# Mutating a nanobody against archaeal ribosomal protein uS17

The target is archaeal uS17, a protein of the small ribosomal subunit.

Target sequence: MARDIGLNVPVPETDCSDVNCPFHGTLPVRGQVITGKVVSDKMTGSIVVQRDYLHFVRKYQRYEKRSSKIHAHNPPCLHARVGDMVSIAECRPISKTKTYVVVEVNRS

Starting nanobody: QVQLVESGGGLVQAGGSLRLSCAASGFDHEIEKEAWYRQAPGKEREWVAAIYPITGSTKYADSVKGRFTISRDNAKNTVYLQMNSLKPEDTAVYYCYVQSNNLYWGQGTQVTVSA

The two are predicted to dock like this:
């Protein structure tokens, strides 16, 4: 049974037993949610998400598309894969570089 | 104040077409994702299609691929769902969903496809 995580995201269709799952474990999440594309899923339970965003460049008085990479925890109930679009929410550090967790997946 | 206004739902015979619209207003932040979800009676809400305005990328659920097209008018912050070759299985309440600094849902518009 999935918890209410305090976000307006759809509830996952499957259950899991991951203690770091915001829905089925005890990991609290913050309200800020970021969208990105999964570019790596090589490590069990982890993904790398590429976030594209617009950056205002004062010299040219215009926005430029830029990107950054974010490490996120990948709960088994969501099972994000390379090529999927994901929404990730900020959480307490799960590891030194991993402070986000997947809360929604939109597969290709 | 953020507002999502959905329109375009209705009753249509199988094989027909509908175009849903969702006008978004009052956003202070970049819109990162716009999507349509649907919920049939007795079923969980399911994702249908998404557009990611920064890149222009679109994604579709397998059940609608080739029949539905998501698009947006950047000047109006309006997202559309063109639904062609409709089937009775497409009958549901369709919800507009926008991700920006927060997550926003529309109130839903009913689509009913008769055999």
């Amino acid at each position: 049974m999935a918890r209410d995580i305090g976000l307006n995201v759809p509830v996952p269709e499957t259950d899991c037993s991951d203690v770091n799952c915001p829905f089925h474990g005890t990991l609290p999440v913050r309200g800020q949610v970021i969208t990105g594309k999964v570019v790596s899923d090589k490590m069990t339970g982890s993904i790398v998400v590429q976030r594209d965003y617009l950056h205002f460049v004062r010299k040219y008085q215009r926005y430029e598309k830029r990107s950054s990479k974010i490490h996120a925890h990948n709960p088994p109930c969501l099972h994000a894969r390379v090529g999927d679009m994901v929404s990730i929410a900020e959480c307490r550090p799960i590891s030194k570089t991993k402070t986000y967790v997947v809360v929604e997946v939109n597969r290709s | 104040q953020v507002q999502l206004v959905e329109s375009g739902g209705g009753l249509v015979q199988a094989g027909g077409s509908l175009r849903l619209s969702c006008a978004a207003s009052g956003f202070d932040h970049e819109i990162e994702k716009e999507a349509w979800y649907r919920q049939a009676p007795g079923k969980e809400r399911e994702w249908v299609a998404a557009i990611y305005p920064i890149t222009g990328s679109t994604k579709y659920a397998d059940s609608v691929k080739g029949r539905f097209t998501i698009s947006r008018d950047n000047a109006k912050n309006t997202v559309y769902l063109q639904m062609n070759s409709l089937k009775p299985e497409d009958t549901a309440v369709y919800y507009c969903y926008v991700q920006s600094n927060n997550l926003y849902w529309g109130q839903g518009t009913q689509v009913t496809v008769s055999a």

The site on uS17 is mostly beta strand, including V33 to K37, Q50 to L54, M85, S87, V103, E104 and N106. Loops around L7 to P10 and R107 border it. Numbering runs sequentially along each chain, with no antibody scheme.

All structures and binding effects here are calculated, and none is measured. Each round mutates the parent, meaning the best nanobody so far, and is judged against it.

## Round 1: I54F

What happens when CDR2's I54 becomes phenylalanine?

Prediction: I54F scores below the parent. The isoleucine rests against target D52, Y53 and L54, whereas the mutant cannot be placed reliably on the target. The ring may be too bulky, though no contacts are available to check this.

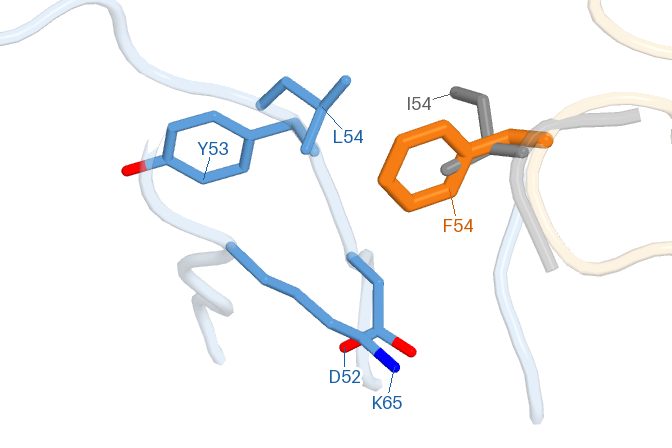
I54F beside D52, Y53 and L54, with the old side chain gray, the new one orange and target residues blue. These views use one predicted model apiece and draw its polar contacts as dashes; a bond that most other predictions lack is treated as absent in the text.

## Round 2: E30L

How does leucine compare with glutamate at CDR1 position 30?

Prediction: E30L scores about level with the parent, which stays. E30 only grazes target L54, and leucine finds no consistent partner, so this position seems peripheral.

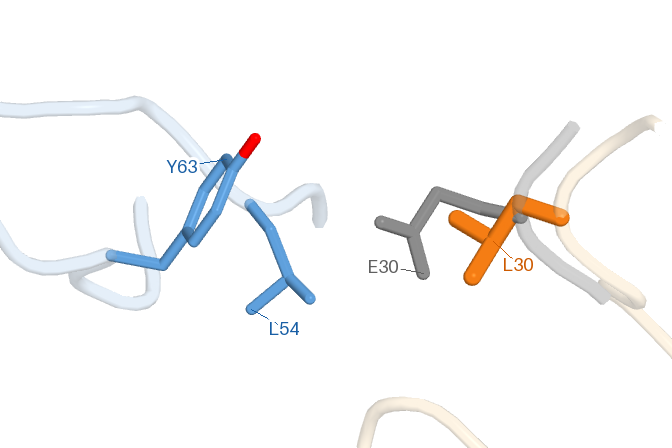
E30L with target L54 and Y63.

## Round 3: T55Y

What does tyrosine do in place of CDR2's T55?

Prediction: T55Y is predicted to boost binding greatly, and it becomes the parent. Threonine touches only target D52. Tyrosine lies against G36, R51, D52 and M85 and hydrogen-bonds to the target backbone at T35, Q50 and D52.

A broad ring with a polar tip plausibly suits this spot, covering surface while satisfying backbone groups. The gain comes despite lost hydrogen bonds from binder Y97 to target E104 and binder L103 to target N8.

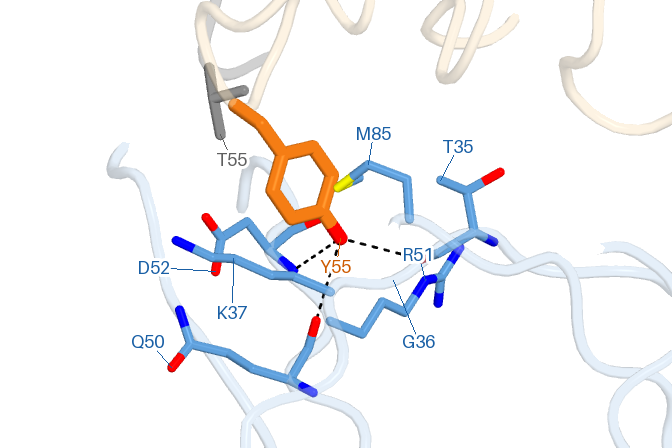
T55Y among target T35, G36, Q50, R51, D52 and M85.

## Round 4: Y55T/Q99L

What if threonine returns to position 55 while CDR3's Q99 becomes leucine?

Prediction: The double mutant is a poorer predicted binder. T55 keeps only the contact with target D52, giving up tyrosine's backbone bonds. L99 trades hydrogen bonds to target T35 and S87 for nonpolar contact with V33. Round 3 makes the missing tyrosine the likely cause.

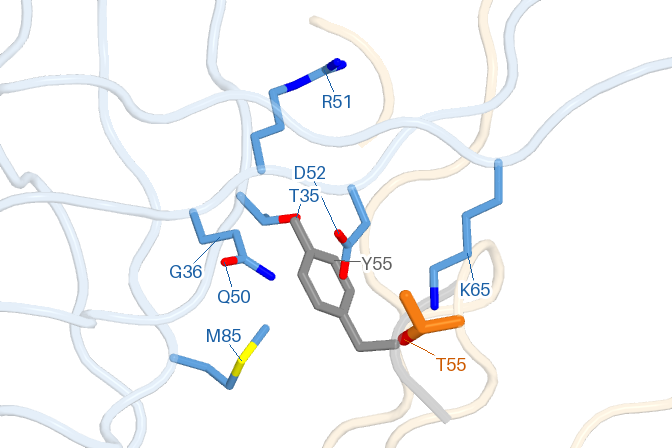
Y55T with target T35, G36, Q50, R51, D52 and M85.

## Round 5: S57P/L103T

How do proline at CDR2 position 57 and threonine at CDR3 position 103 fare together?

Prediction: The pair is inferior by the score. Serine's faint contact with target M85 disappears, and T103 still reaches V33 but loses N8. Binder E32 and Y55 also lose bonds to the target backbone. Proline could distort CDR2, or threonine could be too small, and this round cannot separate the two.

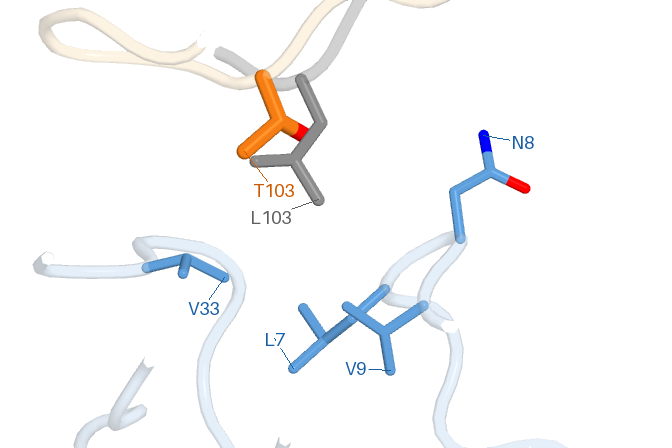
L103T near target L7, N8, V9 and V33.

## Round 6: I54N

What is the effect of asparagine at binder position 54?

Prediction: I54N is predicted to diminish binding. In this parent, isoleucine nestles against target D52, Y53 and K65. Asparagine leaves just a hydrogen bond from its own backbone to K65, apparently a poor exchange for nonpolar contact.

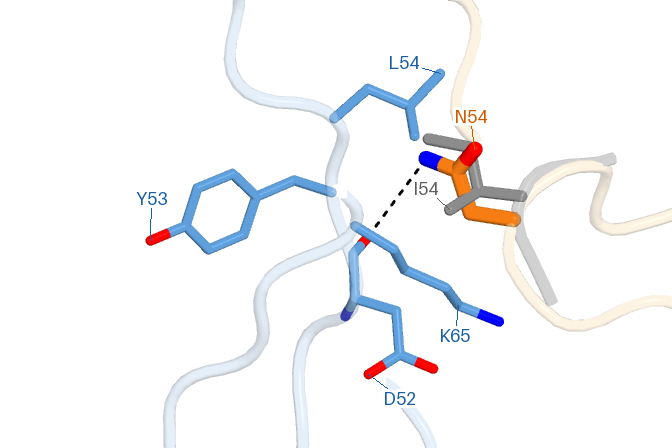
I54N next to target D52, Y53, L54 and K65.

## Round 7: Q99L

What does Q99L do by itself?

Prediction: It scores about the same as the parent and is not kept. Glutamine's hydrogen bonds to target T35 and S87 give way to leucine's contact with V33 and T35, while binder N101 gains a backbone bond with V33. Gains and losses seem to cancel, which supports blaming Y55T in round 4.

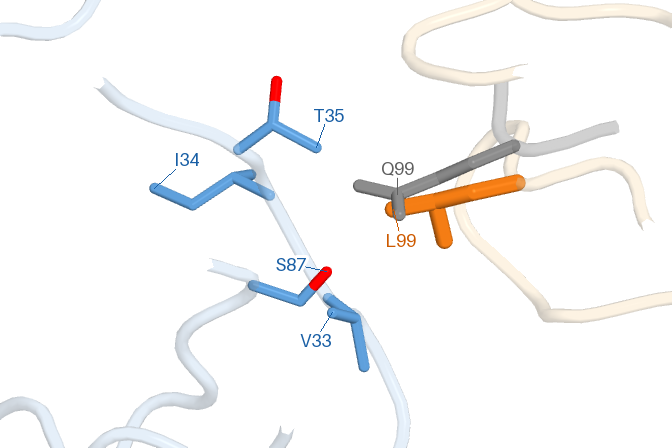
Q99L with target V33, I34, T35 and S87.

## Round 8: L103F

How does phenylalanine compare with the binder's L103?

Prediction: L103F leaves predicted binding essentially unchanged, so the parent stays. Leucine touches target N8 and V33. Phenylalanine adds L7, V9 and S87, plus a backbone hydrogen bond to N8, but binder Q99 loses its bond to T35. A wider footprint does not guarantee a higher score.

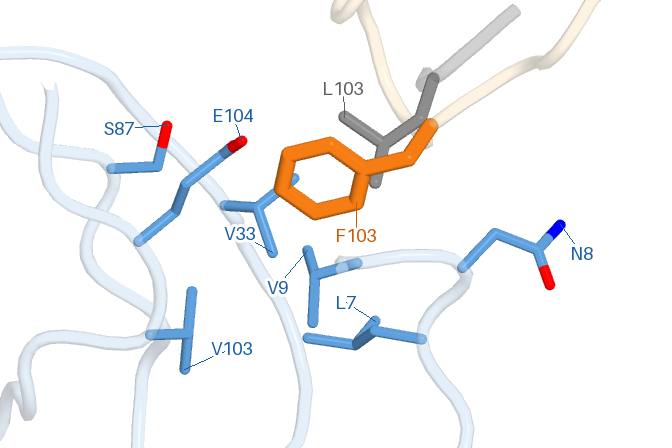
L103F among target L7, N8, V9, V33 and S87.

## Round 9: Y55R

What happens with arginine at binder position 55?

Prediction: Y55R scores below the parent. Arginine forms a salt bridge with target D52 and still touches M85, but it brings its positive charge close to K37 and lacks tyrosine's backbone bonds. Repulsion and the lost bonds probably outweigh the new ion pair.

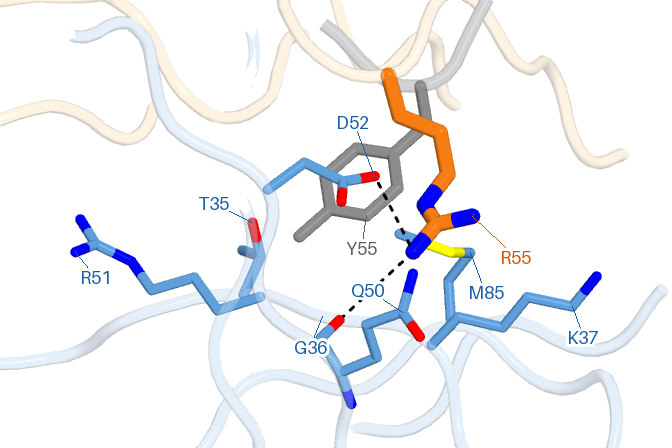
Y55R with target T35, K37, Q50, D52 and M85.

## Round 10: Y55H/L103E

What comes of pairing histidine at binder position 55 with glutamate at 103?

Prediction: This mutant is a far poorer predicted binder. No trustworthy arrangement of the complex emerges, so any explanation is tentative. Histidine lacks tyrosine's reach, and glutamate puts a charge where leucine met target N8 and the nonpolar V33. Either or both could be responsible.

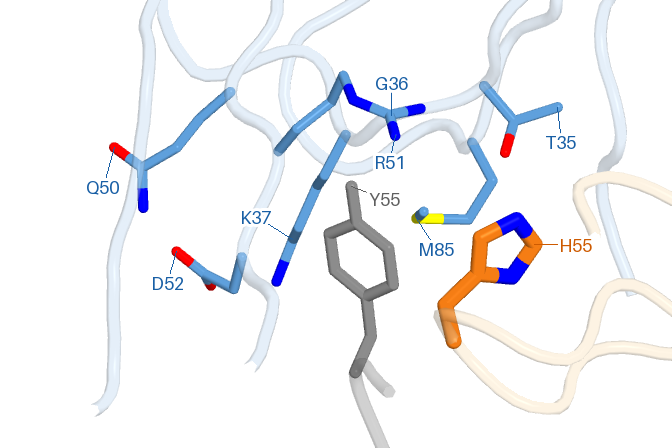
Y55H and target T35, G36, Q50, R51, D52 and M85.

## Round 11: Y52W/N102R

How do tryptophan at CDR2 position 52 and arginine at CDR3 position 102 perform together?

Prediction: The pair is superior by the score and becomes the parent. Y52 lies against target T35 and M85 and hydrogen-bonds to N106. The larger tryptophan covers all of these and bonds to T35 instead. R102 merely brushes target G31 and Q32, where asparagine had no lasting contact. The contacts point toward tryptophan, but this round alone cannot assign credit.

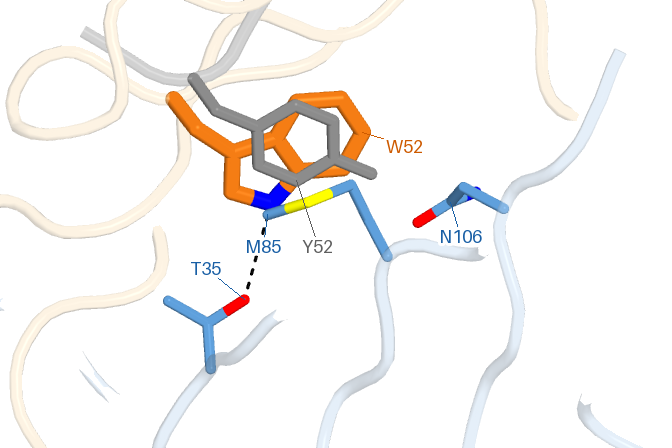
Y52W against target T35, M85 and N106.

## Round 12: W52Y

What if binder position 52 returns to tyrosine while R102 stays?

Prediction: W52Y is predicted to diminish binding. Tyrosine restores the hydrogen bond to target N106 but gives up the one to T35, along with some coverage of N106. This isolates a benefit from tryptophan, probably because its larger ring spans the patch while donating a hydrogen bond.

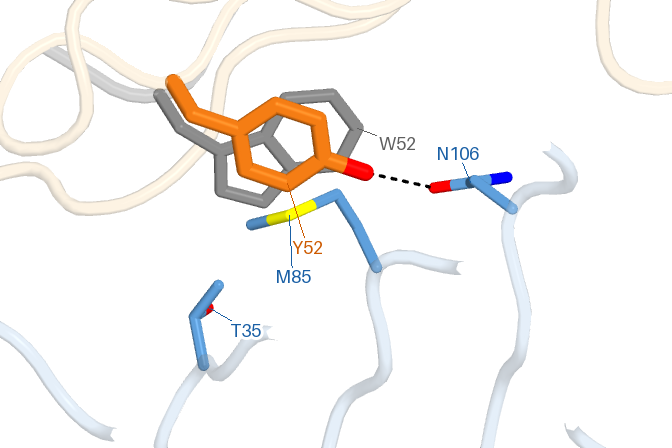
W52Y with target T35, M85 and N106.

## Round 13: Q99L

How does Q99L fare in the parent carrying W52 and R102?

Prediction: It scores above the parent and is carried forward. Glutamine here touches target V33 and hydrogen-bonds to S87 and the I34 backbone. Leucine drops those bonds and lies along V33, I34 and T35, a largely nonpolar stretch.

The same mutation was neutral in round 7, so its value depends on the background. Perhaps W52, now bonded to T35, makes a polar residue less useful here, but the contacts do not settle this.

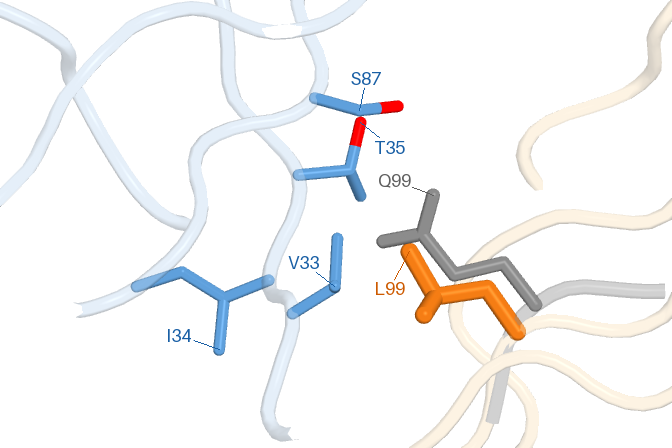
Q99L alongside target V33, I34, T35 and S87.

## Round 14: N101Y

What does tyrosine do in place of CDR3's N101?

Prediction: N101Y scores on a par with the parent, which is retained. Both residues form a backbone-to-backbone hydrogen bond with target V33, a bond that needs no particular side chain. The ring adds contact with Q32, while binder L99 loses touch with T35.

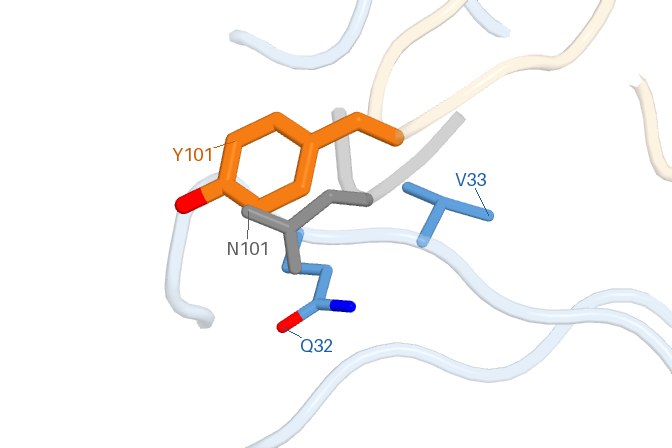
N101Y beside target Q32 and V33.

## Round 15: I54E

How does glutamate fare at binder position 54?

Prediction: I54E is inferior by the score. Isoleucine touches target D52, Y53, L54 and K65, while glutamate holds none of them. Neighboring binder Y55 also loses its G36 contact and its bond to the T35 backbone. Repulsion from D52 may contribute, but the phenylalanine and asparagine results suggest a broader preference for isoleucine's shape and nonpolar character.

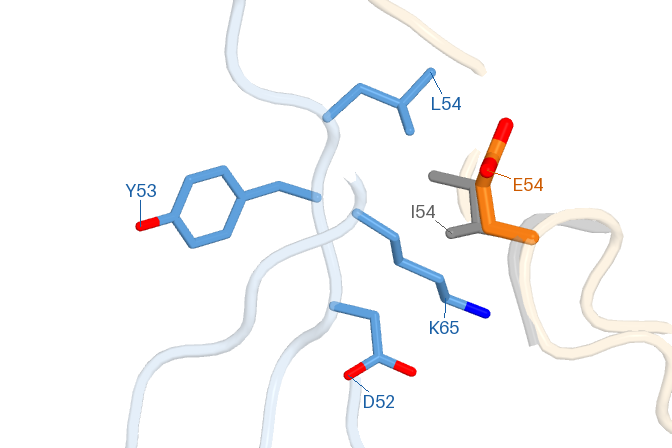
I54E near target D52, Y53, L54 and K65.

## Round 16: E30S

What happens when the binder's E30 shrinks to serine?

Prediction: E30S makes no clear difference to the score, and the parent stays. Glutamate only skims target L54 and Y63, and serine makes no regular contact. As with leucine, the side chain here seems to matter little.

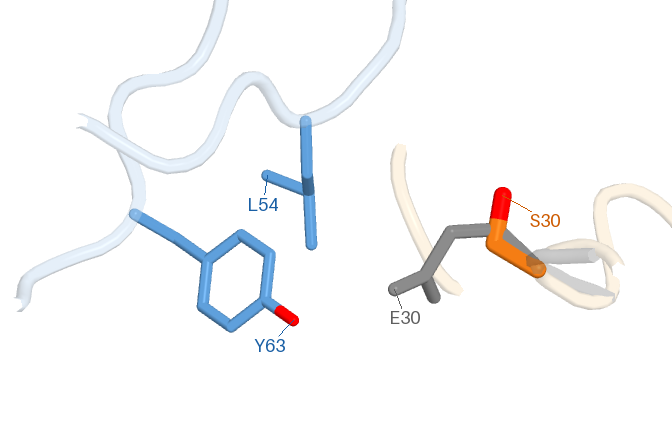
E30S with target L54 and Y63.

## Round 17: Y55P/N101F

What is the effect of proline at binder position 55 with phenylalanine at 101?

Prediction: The combination scores below the parent. Proline hardly reaches target D52 and K65, and tyrosine's network of bonds is gone. F101 keeps the backbone bond to V33 and touches Q32, like the neutral Y101. That makes Y55P the likelier cause, although neither mutation is tested alone.

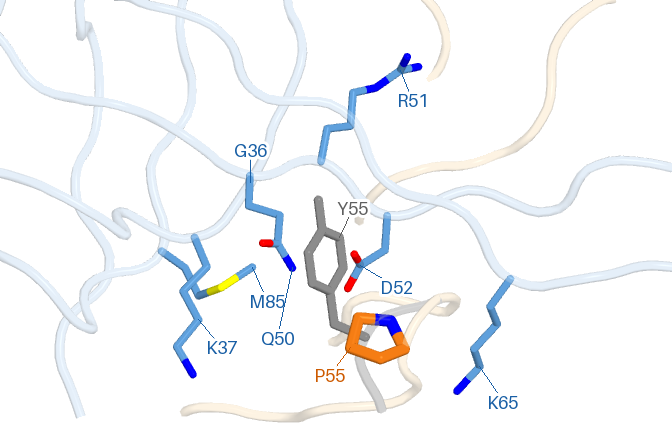
Y55P with target G36, Q50, R51, D52, K65 and M85.

## Round 18: E32W

How does tryptophan compare with CDR1's E32?

Prediction: E32W is a poorer predicted binder. Glutamate forms a salt bridge with target R51 and a hydrogen bond to the T35 backbone. Tryptophan leans on R51 and Y53 but replaces neither bond, and binder N101 and L103 lose their hold on V33. This spot appears to favor a negative charge over bulk.

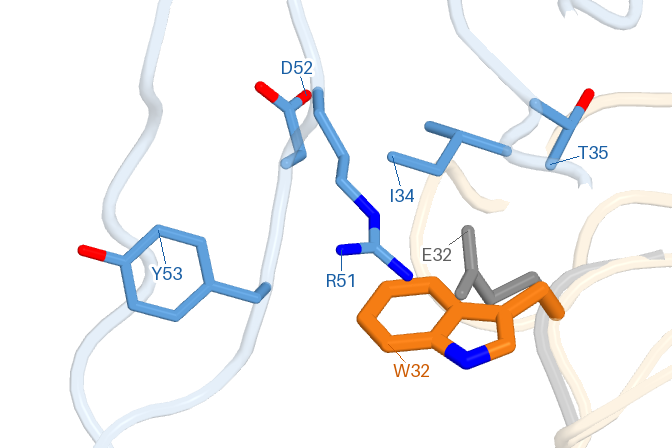
E32W near target T35, R51 and Y53.

## Round 19: S57I/L103F

What do isoleucine at binder position 57 and phenylalanine at 103 do together?

Prediction: S57I/L103F is predicted to boost binding and becomes the parent. I57 meets target M85, a natural nonpolar partner, where serine had no stable contact. F103 extends leucine's contacts with L7 and V33 to N8, V9, S87, V103 and E104. L103F alone was neutral in an earlier parent, so the gain could come from I57, the changed background or the combination.

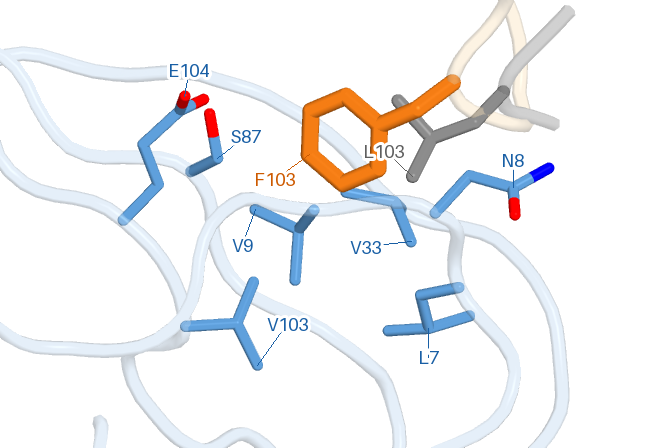
L103F among target L7, N8, V9, V33, S87, V103 and E104.

## The best design

The round 19 nanobody, Y52W/T55Y/S57I/Q99L/N102R/L103F, is the best overall. It scores far above the start, and its interface is modelled with confidence.

Final nanobody: QVQLVESGGGLVQAGGSLRLSCAASGFDHEIEKEAWYRQAPGKEREWVAAIWPIYGITKYADSVKGRFTISRDNAKNTVYLQMNSLKPEDTAVYYCYVLSNRFYWGQGTQVTVSA

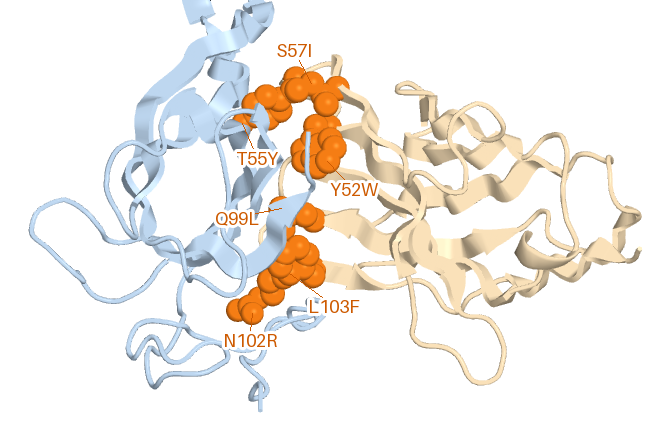
The final complex, with the target pale blue, the binder pale orange and side chains that differ from the start as orange spheres.

## What uS17 wants from a binder

The predictions favor a CDR2 built around aromatic side chains that also hydrogen-bond. Binder Y55 has the strongest support, reaching the target backbone at T35, Q50 and D52. W52 covers target T35, M85 and N106, and I54 supplies a branched nonpolar side chain against D52 to L54.

In CDR3, they favor nonpolar residues near target V33, although L99 helps only in the later background. F103 and CDR2's I57 are supported only as a pair, and R102 has no demonstrated benefit of its own. Binder positions 30 and 101 tolerate the single substitutions tried.

Charge is favored where it has a partner, as with binder E32 opposite target R51. Binder K33 and Y37 bond to target E104, and W105 to the N8 backbone, but these positions were never mutated.

The predictions argue against replacing Y55, whether with a smaller residue or with arginine near target K37. They also disfavor phenylalanine, asparagine or glutamate at binder position 54, and trading E32's salt bridge for bulk. Proline in CDR2 and polar residues at 103 appear only in lower-scoring double mutants, so they call for caution.